Residue Swaps in a Nanobody Facing a Nucleotidyl Transferase Domain

We start with two sequences. The target is a polymerase nucleotidyl transferase domain-containing protein from Actinomycetes, a member of a family that transfers nucleotides onto other molecules.

Target: MDLSSPMDAVVPSLEGQILRVLAATSRPMTASTIVRLVHRGSAPGVRVALRRLAGVGTIINDRIGKQYQYQANREHAAWPAIQAVVDFANGFPAQLDAKISQTVRDGLAGWPEATGNNADVTCAVFGSLARGTADAESDIDLVLVVPDATPPDMAEALSERLTARVGAFTGNQVNVLLLTAGQRDDLIKRGDALVDSWRRDARTVHGPELLNTPEEN

The binder is a nanobody, a single antibody domain that usually meets its target through three loops, the CDRs.

Starting binder: QVQLQESGGGLVQAGGSLRLTCALSERISSMRAIGWFRQPPGKEREFVASLRLSDGSTHYTDSVKGRFTISRDNAENTLYLQMNSLKTEDTAVYYCAAARSYYFSLPFLIKYWGQGTQVTVSS

Structure prediction before any mutation:
Amino acid sequence: MDLSSPMDAVVPSLEGQILRVLAATSRPMTASTIVRLVHRGSAPGVRVALRRLAGVGTIINDRIGKQYQYQANREHAAWPAIQAVVDFANGFPAQLDAKISQTVRDGLAGWPEATGNNADVTCAVFGSLARGTADAESDIDLVLVVPDATPPDMAEALSERLTARVGAFTGNQVNVLLLTAGQRDDLIKRGDALVDSWRRDARTVHGPELLNTPEEN
Amino acid sequence: QVQLQESGGGLVQAGGSLRLTCALSERISSMRAIGWFRQPPGKEREFVASLRLSDGSTHYTDSVKGRFTISRDNAENTLYLQMNSLKTEDTAVYYCAAARSYYFSLPFLIKYWGQGTQVTVSS
């Protein structure tokens, strides 16, 4: 799916974007305002889509002064379904972060308490998704940091769980960078380009912050 | 389970060309990236070039950009490194490598290694 436009997973059309724009307000809008807010398609294409939606009755086309204005028809029988899709699209970034965190928690639940490791596992999002520049072909870039004492098979199983479950949740390829805490610290000491990218963009979604300084502990 | 075997190393004069070959096992499809590292005399293994298996995109260390080309032949299941305009500082043991992620910058990210092939560039 296009992670910067979750609406397209259900309604991959100009009509979908028009409905999302009009659902956000009760205020009528001109066609030229809608063209600017949709951020895709041509002005003629948007006007064709507006005529289709008005013809179906899911939007209202009223003449106010010398201009036509458009608004959502919230009385339409389809409106509850339209609103559910809009709510999905608007809430998706938070749902994705919650899915990643839940997947980590579920994987950690199988770890022996004798390892003492659960509080010290970090998962963060980075790359194009963290920058807000992801498209439909973008990978989901995750970094998973485990304690140094973590058995390699357990760390790999957690990484594979993230790949499988987040991949199924989004339809996207998931790329997990699996590190021990010592390997992360070595990257920091070397000044690796990944660390610069993390400082700029990374968002921790589970556990301790990916990047800490001694002054901040 | 993944097996990597390099060939094509040797002695070449500066300014010359050499093509390294890596025979890939059929299990390479379980990997995300393949590529090349090198170990210069008395130094640590360093990244040279990588190829993402999903889309064929390539990445190079700065010192080899424009001179080296990584490519793959899916029909022969073979990875190549074409090395042009060779310099004495390119002298190293070259390793074929495979990783479970797209991150290919450091040796600890590599799951499987070849045995290495010596490249010597004389002045």

Both chains are numbered sequentially as shown, so these are not standard antibody numbers. Everything here, structures and outcomes alike, is computed by a structural model: plausible, but not tested at the bench.

Now the site on the target. Strands supply D141, L142, V174, N175, V176, L177 and L179. Helices supply E156, T163, Q183, D186, L187, R190 and L194, and loops supply F126, E137, D139, Q173 and D192. So there are greasy patches of leucine, valine and phenylalanine, with a good deal of negative charge around them. The model has no settled placement for the starting binder, so at first we have no contacts to read. Each design is compared with the working design, the best so far.

1. The first design makes two swaps near the end of CDR3, F108->H and L109->A. We can't say what either old residue touches, because the starting placement is unsettled. Within the binder, this paired change is predicted to decrease affinity for the target, so the starting binder remains the working design. The new placement is unsettled too. Both swaps give up greasy surface, which may be the cost, but no contacts confirm it.

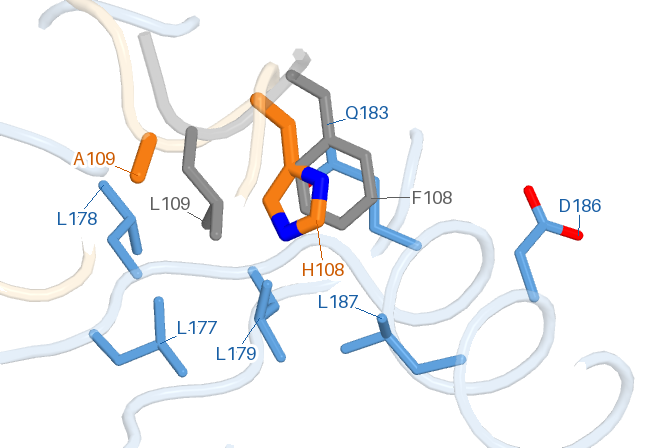
Close-up of F108->H and L109->A, with the old side chains in gray, the new ones in orange and the target's L177, L178, L179, Q183, D186 and L187 in blue. Here and below, any dashes link polar atoms that lie close in one sampled model; the description keeps to bonds found in a majority of the models.

2. Still on the starting binder, we turn to R100->Y, earlier in CDR3. Again, the old arginine has no contacts we can trust. R100->Y on the binder: predicted binding is down against the working design, and the swap is dropped. Y100 has no dependable contacts either. Tyrosine lacks arginine's positive charge, a plausible loss beside a target surface this acidic, though that is only an inference.

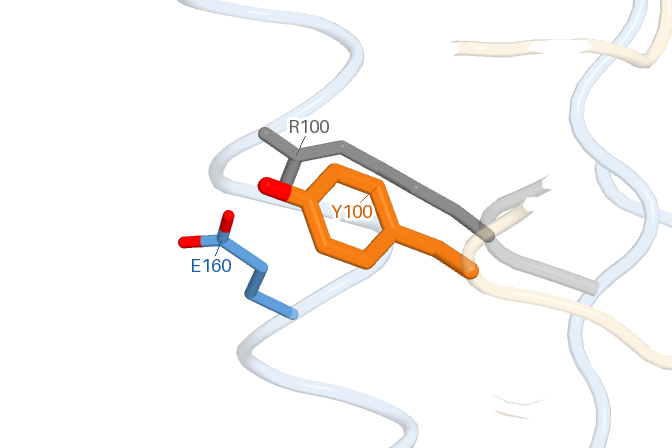
Close-up of R100->Y, with the target's E160 drawn.

3. Consider D55->K in CDR2 together with L106->Q in CDR3, two positions whose contacts are still unknown. Relative to the working design, the predicted affinity of this binder is raised, and both swaps are carried forward. Now there are contacts to read. The K55 side chain hydrogen-bonds to the backbone of the target's E137, while Q106 lightly grazes L187, R190 and D192. Trading a negative charge for a positive one near acidic residues probably helps, but the swaps arrive together and can't be ranked.

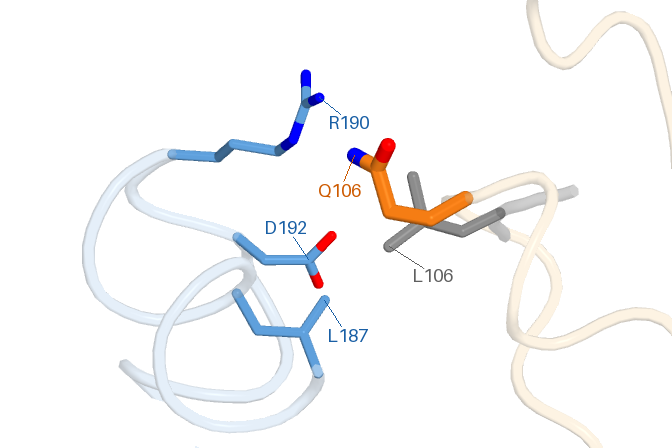
Close-up of L106->Q, with the target's L187, R190 and D192 drawn.

4. The next pair is S54->N in CDR2 and Y103->L in CDR3. Before the change, S54 just brushes the target's Q173, while Y103 lies against F126, L177 and L194. In silico, this pair should lower affinity for the target, and by a large margin, so the working design stands. The model no longer settles on a placement. Leucine is greasy but has no aromatic ring to lay over that patch, which may matter here. The S54->N swap could also contribute.

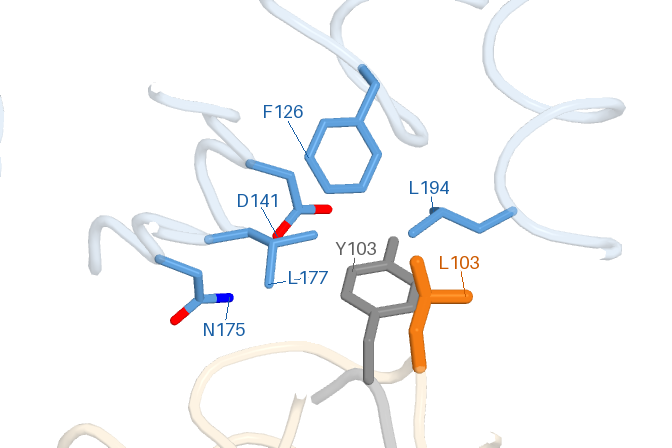
Close-up of Y103->L, with the target's F126, D141, N175, L177 and L194 drawn.

5. Here three neighbors in CDR3 change at once: S101->Q, Y102->K and Y103->W. The old S101 skims N175, V176 and L177. Y102 hydrogen-bonds to D139 and packs on D139 and N175, and Y103 covers F126, L177 and L194. With the trio assessed, the binder is predicted to outperform the working design, and it takes over that role. Q101 now grazes only V176. K102 forms a salt bridge with D141 and packs on N175. W103 reaches F126, D141, N175, V176, L177 and L194. A bigger aromatic surface and a new positive charge both suit this site, but we can't divide the gain among the three.

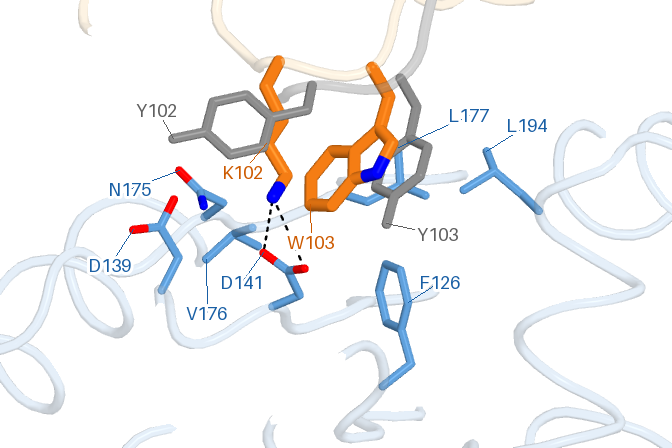
Close-up of Y103->W and Y102->K, with the target's F126, D139, D141, N175, V176, L177 and L194 drawn.

6. Now K55->N in CDR2 joins F108->M and L109->S in CDR3. In the working design, K55 forms a salt bridge with the target's D139, F108 packs on L179, Q183 and L187, and L109 lightly touches L177 and L179. Within the binder, this triple change is predicted to decrease affinity for the target by a large margin, and it is not kept. No dependable contacts remain. Asparagine is neutral, so it can't replace lysine's charge opposite D139; how much the other two swaps add is unknown.

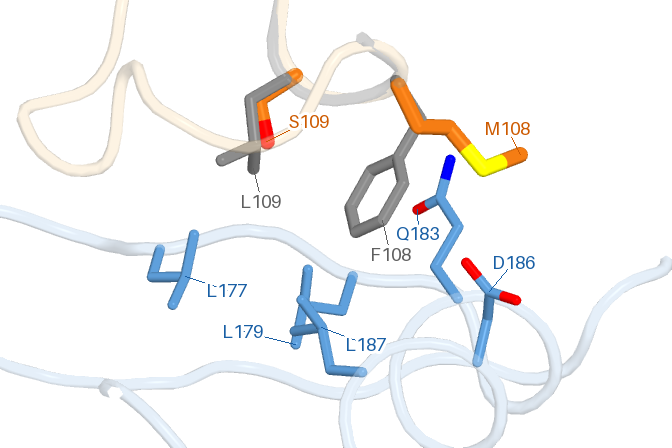
Close-up of F108->M and L109->S, laid onto the earlier design's pose, with the target's L177, L179, Q183, D186 and L187 drawn.

7. A single swap this time, R52->F in CDR2. The old arginine makes no steady contact with the target. R52->F on the binder: predicted binding is up against the working design, and F52 is carried forward. The new ring makes light contact with D139, Q173 and N175, and nearby S54 gains a hydrogen bond to Q173. Phenylalanine probably offers a flat, greasy surface that can rest against the target where the arginine found no steady partner.

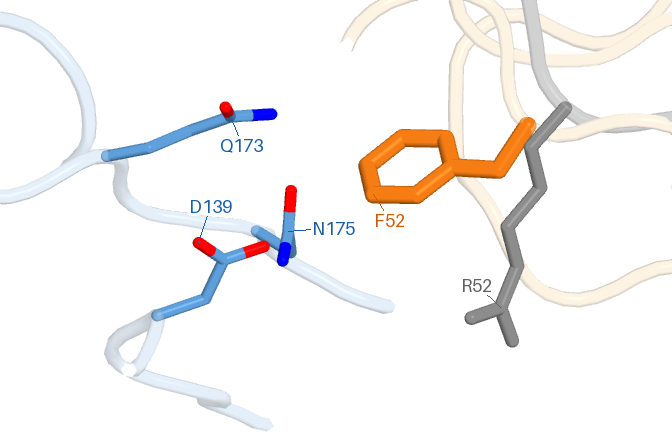
Close-up of R52->F, with the target's D139, Q173 and N175 drawn.

8. Consider K55->G, S105->P and F108->Y together. K55 bonds to the backbone of E137 and pairs with the charge on D139. S105 hydrogen-bonds to D192, and F108 packs on L179, Q183 and L187. Relative to the working design, the predicted affinity of this binder is lowered, and lowered a lot, so none of the three is kept. The placement becomes unsettled. Glycine has no side chain with which to replace lysine's contacts, a likely part of the loss, but the trio doesn't isolate it.

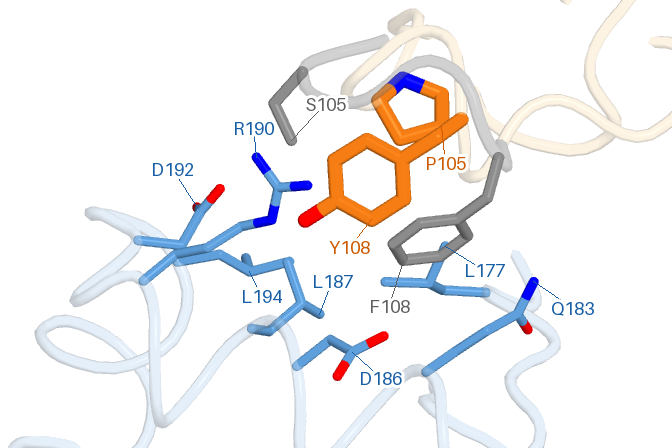
Close-up of F108->Y and S105->P, with the target's L177, Q183, D186, L187, R190, D192 and L194 drawn.

9. F104->M sits in the middle of CDR3, at a residue with no steady contact with the target. In silico, this swap should raise affinity for the target, and M104 joins the working design. Yet M104 has no steady contact either, and R32 of the binder even loses a hydrogen bond to the target's N175. The contacts simply don't explain this gain.

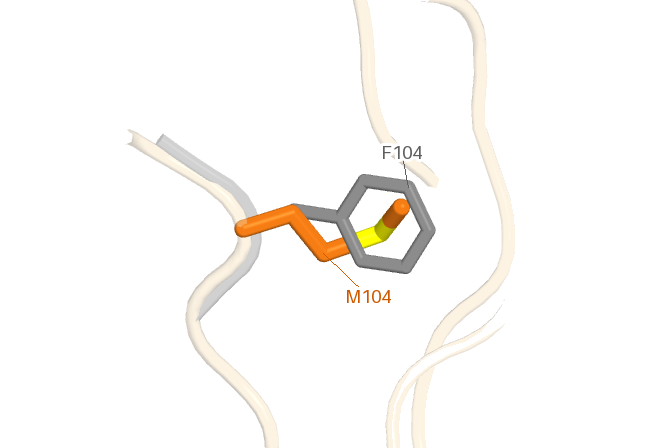
Close-up of F104->M, where no target residue is close enough to be drawn.

10. Back to the tryptophan, with W103->F. W103 packs on F126, D141, N175, L177 and L194. With the swap assessed, the binder is predicted to underperform the working design, which stays as it is. F103 keeps F126, D141, L177 and L194 but gives up N175. Phenylalanine is still aromatic, only smaller, so the lost reach is a reasonable explanation.

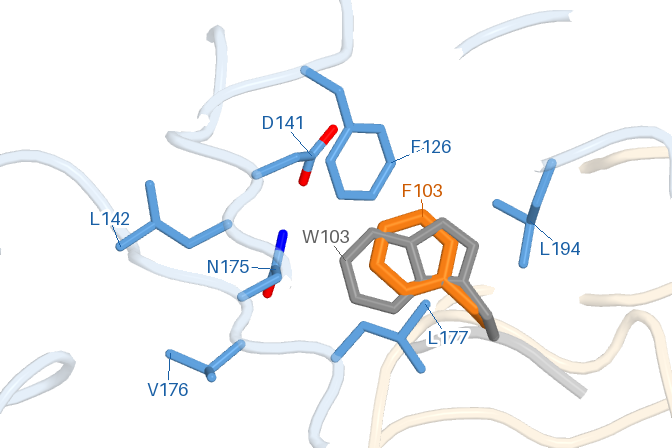
Close-up of W103->F, with the target's F126, D141, L142, N175, V176, L177 and L194 drawn.

11. Two residues earlier comes Q101->L. The old glutamine only skims V176 and L177. Within the binder, this change is predicted to decrease affinity for the target by a large margin, and Q101 stays. This is curious, because L101 itself packs more firmly, on N175 and L177, and R32 regains its hydrogen bond to N175. But in CDR2, S54 loses Q173, and K55 loses both E137 and D139. The extra greasy contact probably doesn't repay those polar losses; why they occur isn't clear.

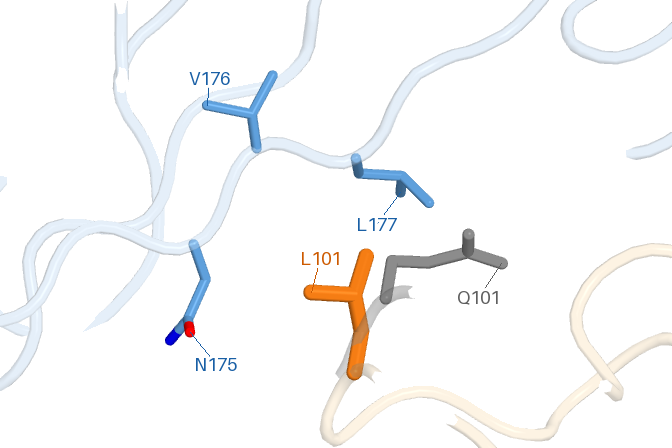
Close-up of Q101->L, with the target's N175, V176 and L177 drawn.

12. Now S105->H, at a serine that hydrogen-bonds to the target's D192. S105->H on the binder: predicted binding is flat against the working design, so the serine is retained. H105 keeps the bond to D192 and also packs on D192 and L194. Elsewhere, the binder's E44, in the framework, loses its salt bridge with R190. Gain and loss may roughly cancel.

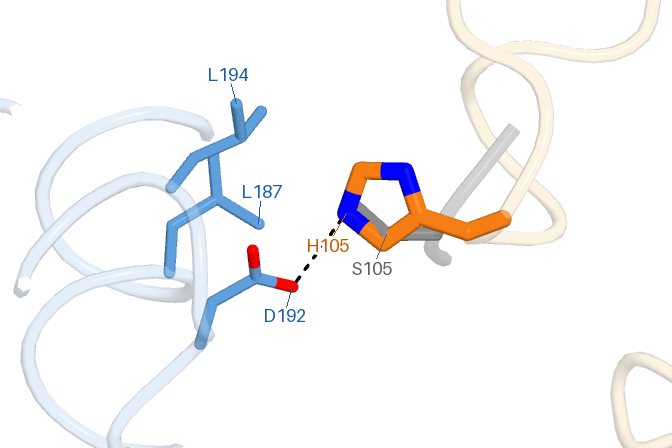
Close-up of S105->H, with the target's L187, D192 and L194 drawn.

13. Consider F108->Y, this time by itself. F108 packs on L179, Q183 and L187. Relative to the working design, the predicted affinity of this binder is neither raised nor lowered, and F108 stays. Y108 hydrogen-bonds to D186 and to the backbone of Q183, and packs on both residues. L109 now packs on L177, while Q106 loses its packing on L187. The added polar contacts may make up for the greasy ones given up.

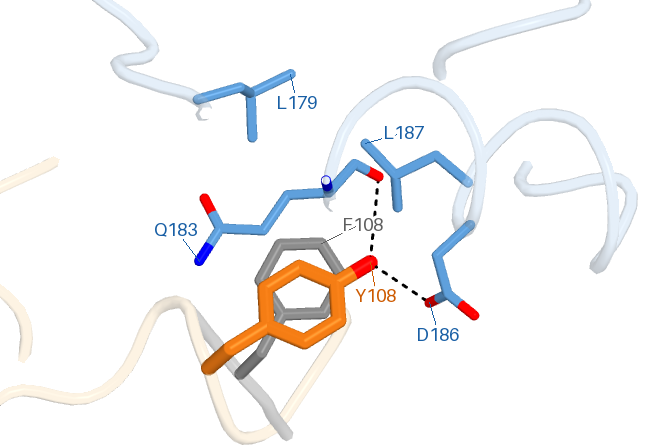
Close-up of F108->Y, with the target's L179, Q183, D186 and L187 drawn.

14. F52->R, which restores the original arginine, is paired with W103->Y. F52 packs on N175, and W103 covers F126, D141, N175, L177 and L194. In silico, the pair should lower affinity for the target, by a large margin, and neither swap is kept. R52 finds no steady contact, Y103 holds only F126 and L194, and S54 loses its bond to Q173. Less aromatic surface is a likely common thread, though the two swaps can't be separated.

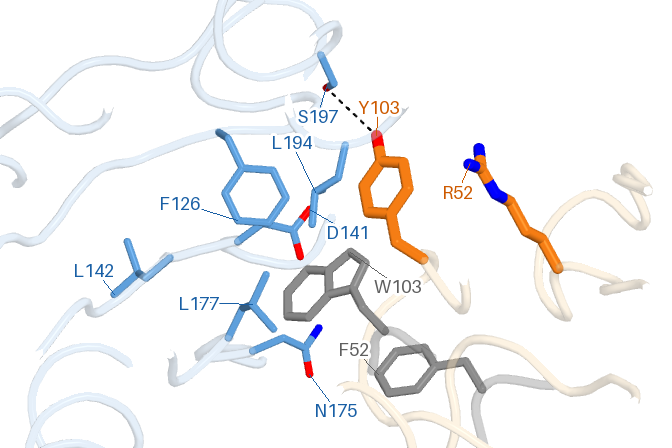
Close-up of W103->Y and F52->R, with the target's F126, D141, L142, N175, L177, L194 and S197 drawn.

15. Next, R100->K and K102->Y. R100 forms a salt bridge with the target's E156; K102 forms one with D141 and also packs on N175. With both swaps assessed, the binder is predicted to underperform the working design by a wide margin, and the pair is dropped. K100 only grazes E156, Y102 keeps N175 but not the salt bridge, and S54 again loses Q173. Tyrosine has no positive charge to offer D141, which probably accounts for part of the drop.

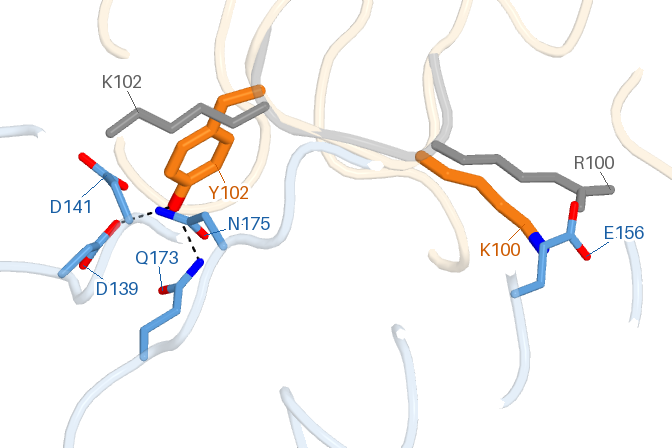
Close-up of K102->Y and R100->K, with the target's D139, D141, E156, Q173 and N175 drawn.

16. K55->R is a gentle change in CDR2. K55 hydrogen-bonds to the backbone of E137 and forms a salt bridge with D139. Within the binder, this change is not predicted to alter affinity for the target, and the lysine stays. R55 makes the same two contacts, as we might expect when the positive charge is preserved.

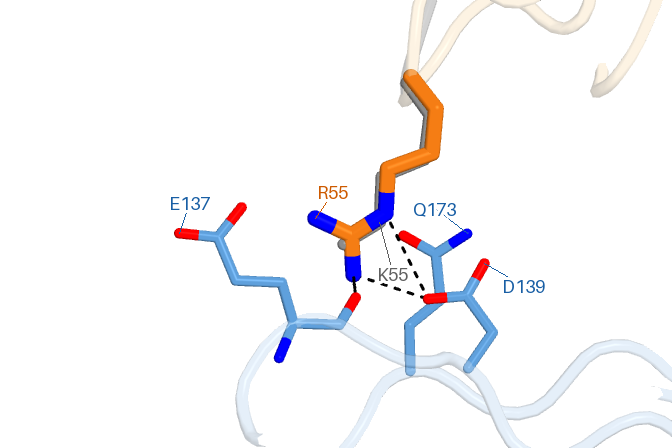
Close-up of K55->R, with the target's E137, D139 and Q173 drawn.

17. This design combines F108->N and L109->Y. F108 packs on L179, Q183 and L187, while L109 lightly touches L177 and L179. F108->N with L109->Y on the binder: predicted binding is far down against the working design, so both original residues stay. N108 merely grazes Q183. Y109 does pack on L177 and L187, but E44 loses R190 and S105 loses D192. Asparagine is small and polar, a poor substitute for phenylalanine's greasy surface, though the pair leaves the blame shared.

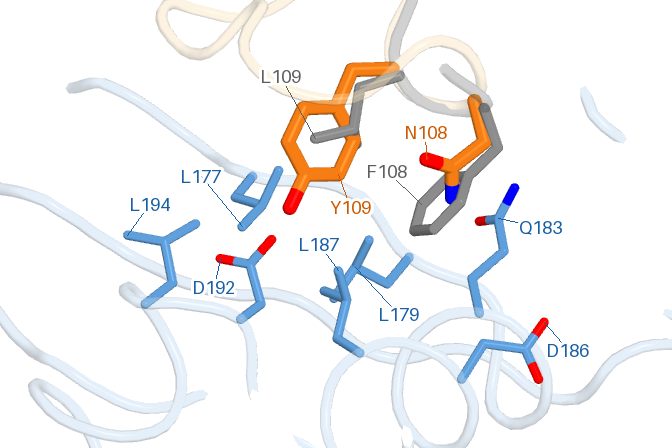
Close-up of F108->N and L109->Y, with the target's L177, L179, Q183, D186, L187, D192 and L194 drawn.

That leaves the binder from design 9 as the best overall, with a predicted affinity far above the starting binder's. It carries R52->F, D55->K, S101->Q, Y102->K, Y103->W, F104->M and L106->Q.

Final binder: QVQLQESGGGLVQAGGSLRLTCALSERISSMRAIGWFRQPPGKEREFVASLFLSKGSTHYTDSVKGRFTISRDNAENTLYLQMNSLKTEDTAVYYCAAARQKWMSQPFLIKYWGQGTQVTVSS

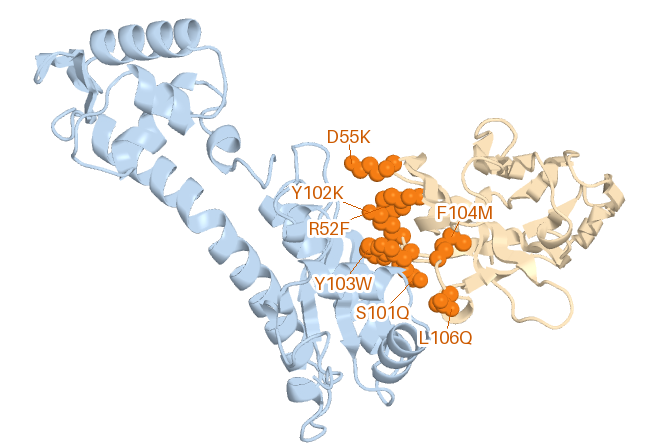
The whole final complex, with the target in pale blue, the binder in pale orange and the side chains that differ from the start shown as orange spheres.

So what does this target want from a binder? The predictions favor a large aromatic at 103, and tryptophan above all, spread over the target's F126, L177 and L194 and reaching D141 and N175. Phenylalanine alone there is predicted to be weaker, and designs with leucine or tyrosine also fall, though each has a second swap alongside.

Around that center, they favor positive charge facing the acidic residues. At 55, lysine and arginine look interchangeable against E137 and D139, while designs with asparagine or glycine drop sharply in mixed company. Lysine at 102 pairs with D141. Arginine at 100 pairs with E156, and lysine may not be an equal replacement.

At 108, a ring suits the patch formed by L179, Q183 and L187. Phenylalanine and tyrosine come out level, while histidine, methionine and asparagine appear only in weaker designs, always with a change at 109. At 52, phenylalanine is preferred to arginine. At 105, serine or histidine can hold D192, with Q106 beside it also bonding to D192 and packing on L187.

What to avoid? Removing positive charge at 55, shrinking the ring at 103, and putting leucine at 101, where more local contact still comes with a worse prediction. And keep methionine at 104 with an open mind: the model favors it, but the contacts don't tell us why.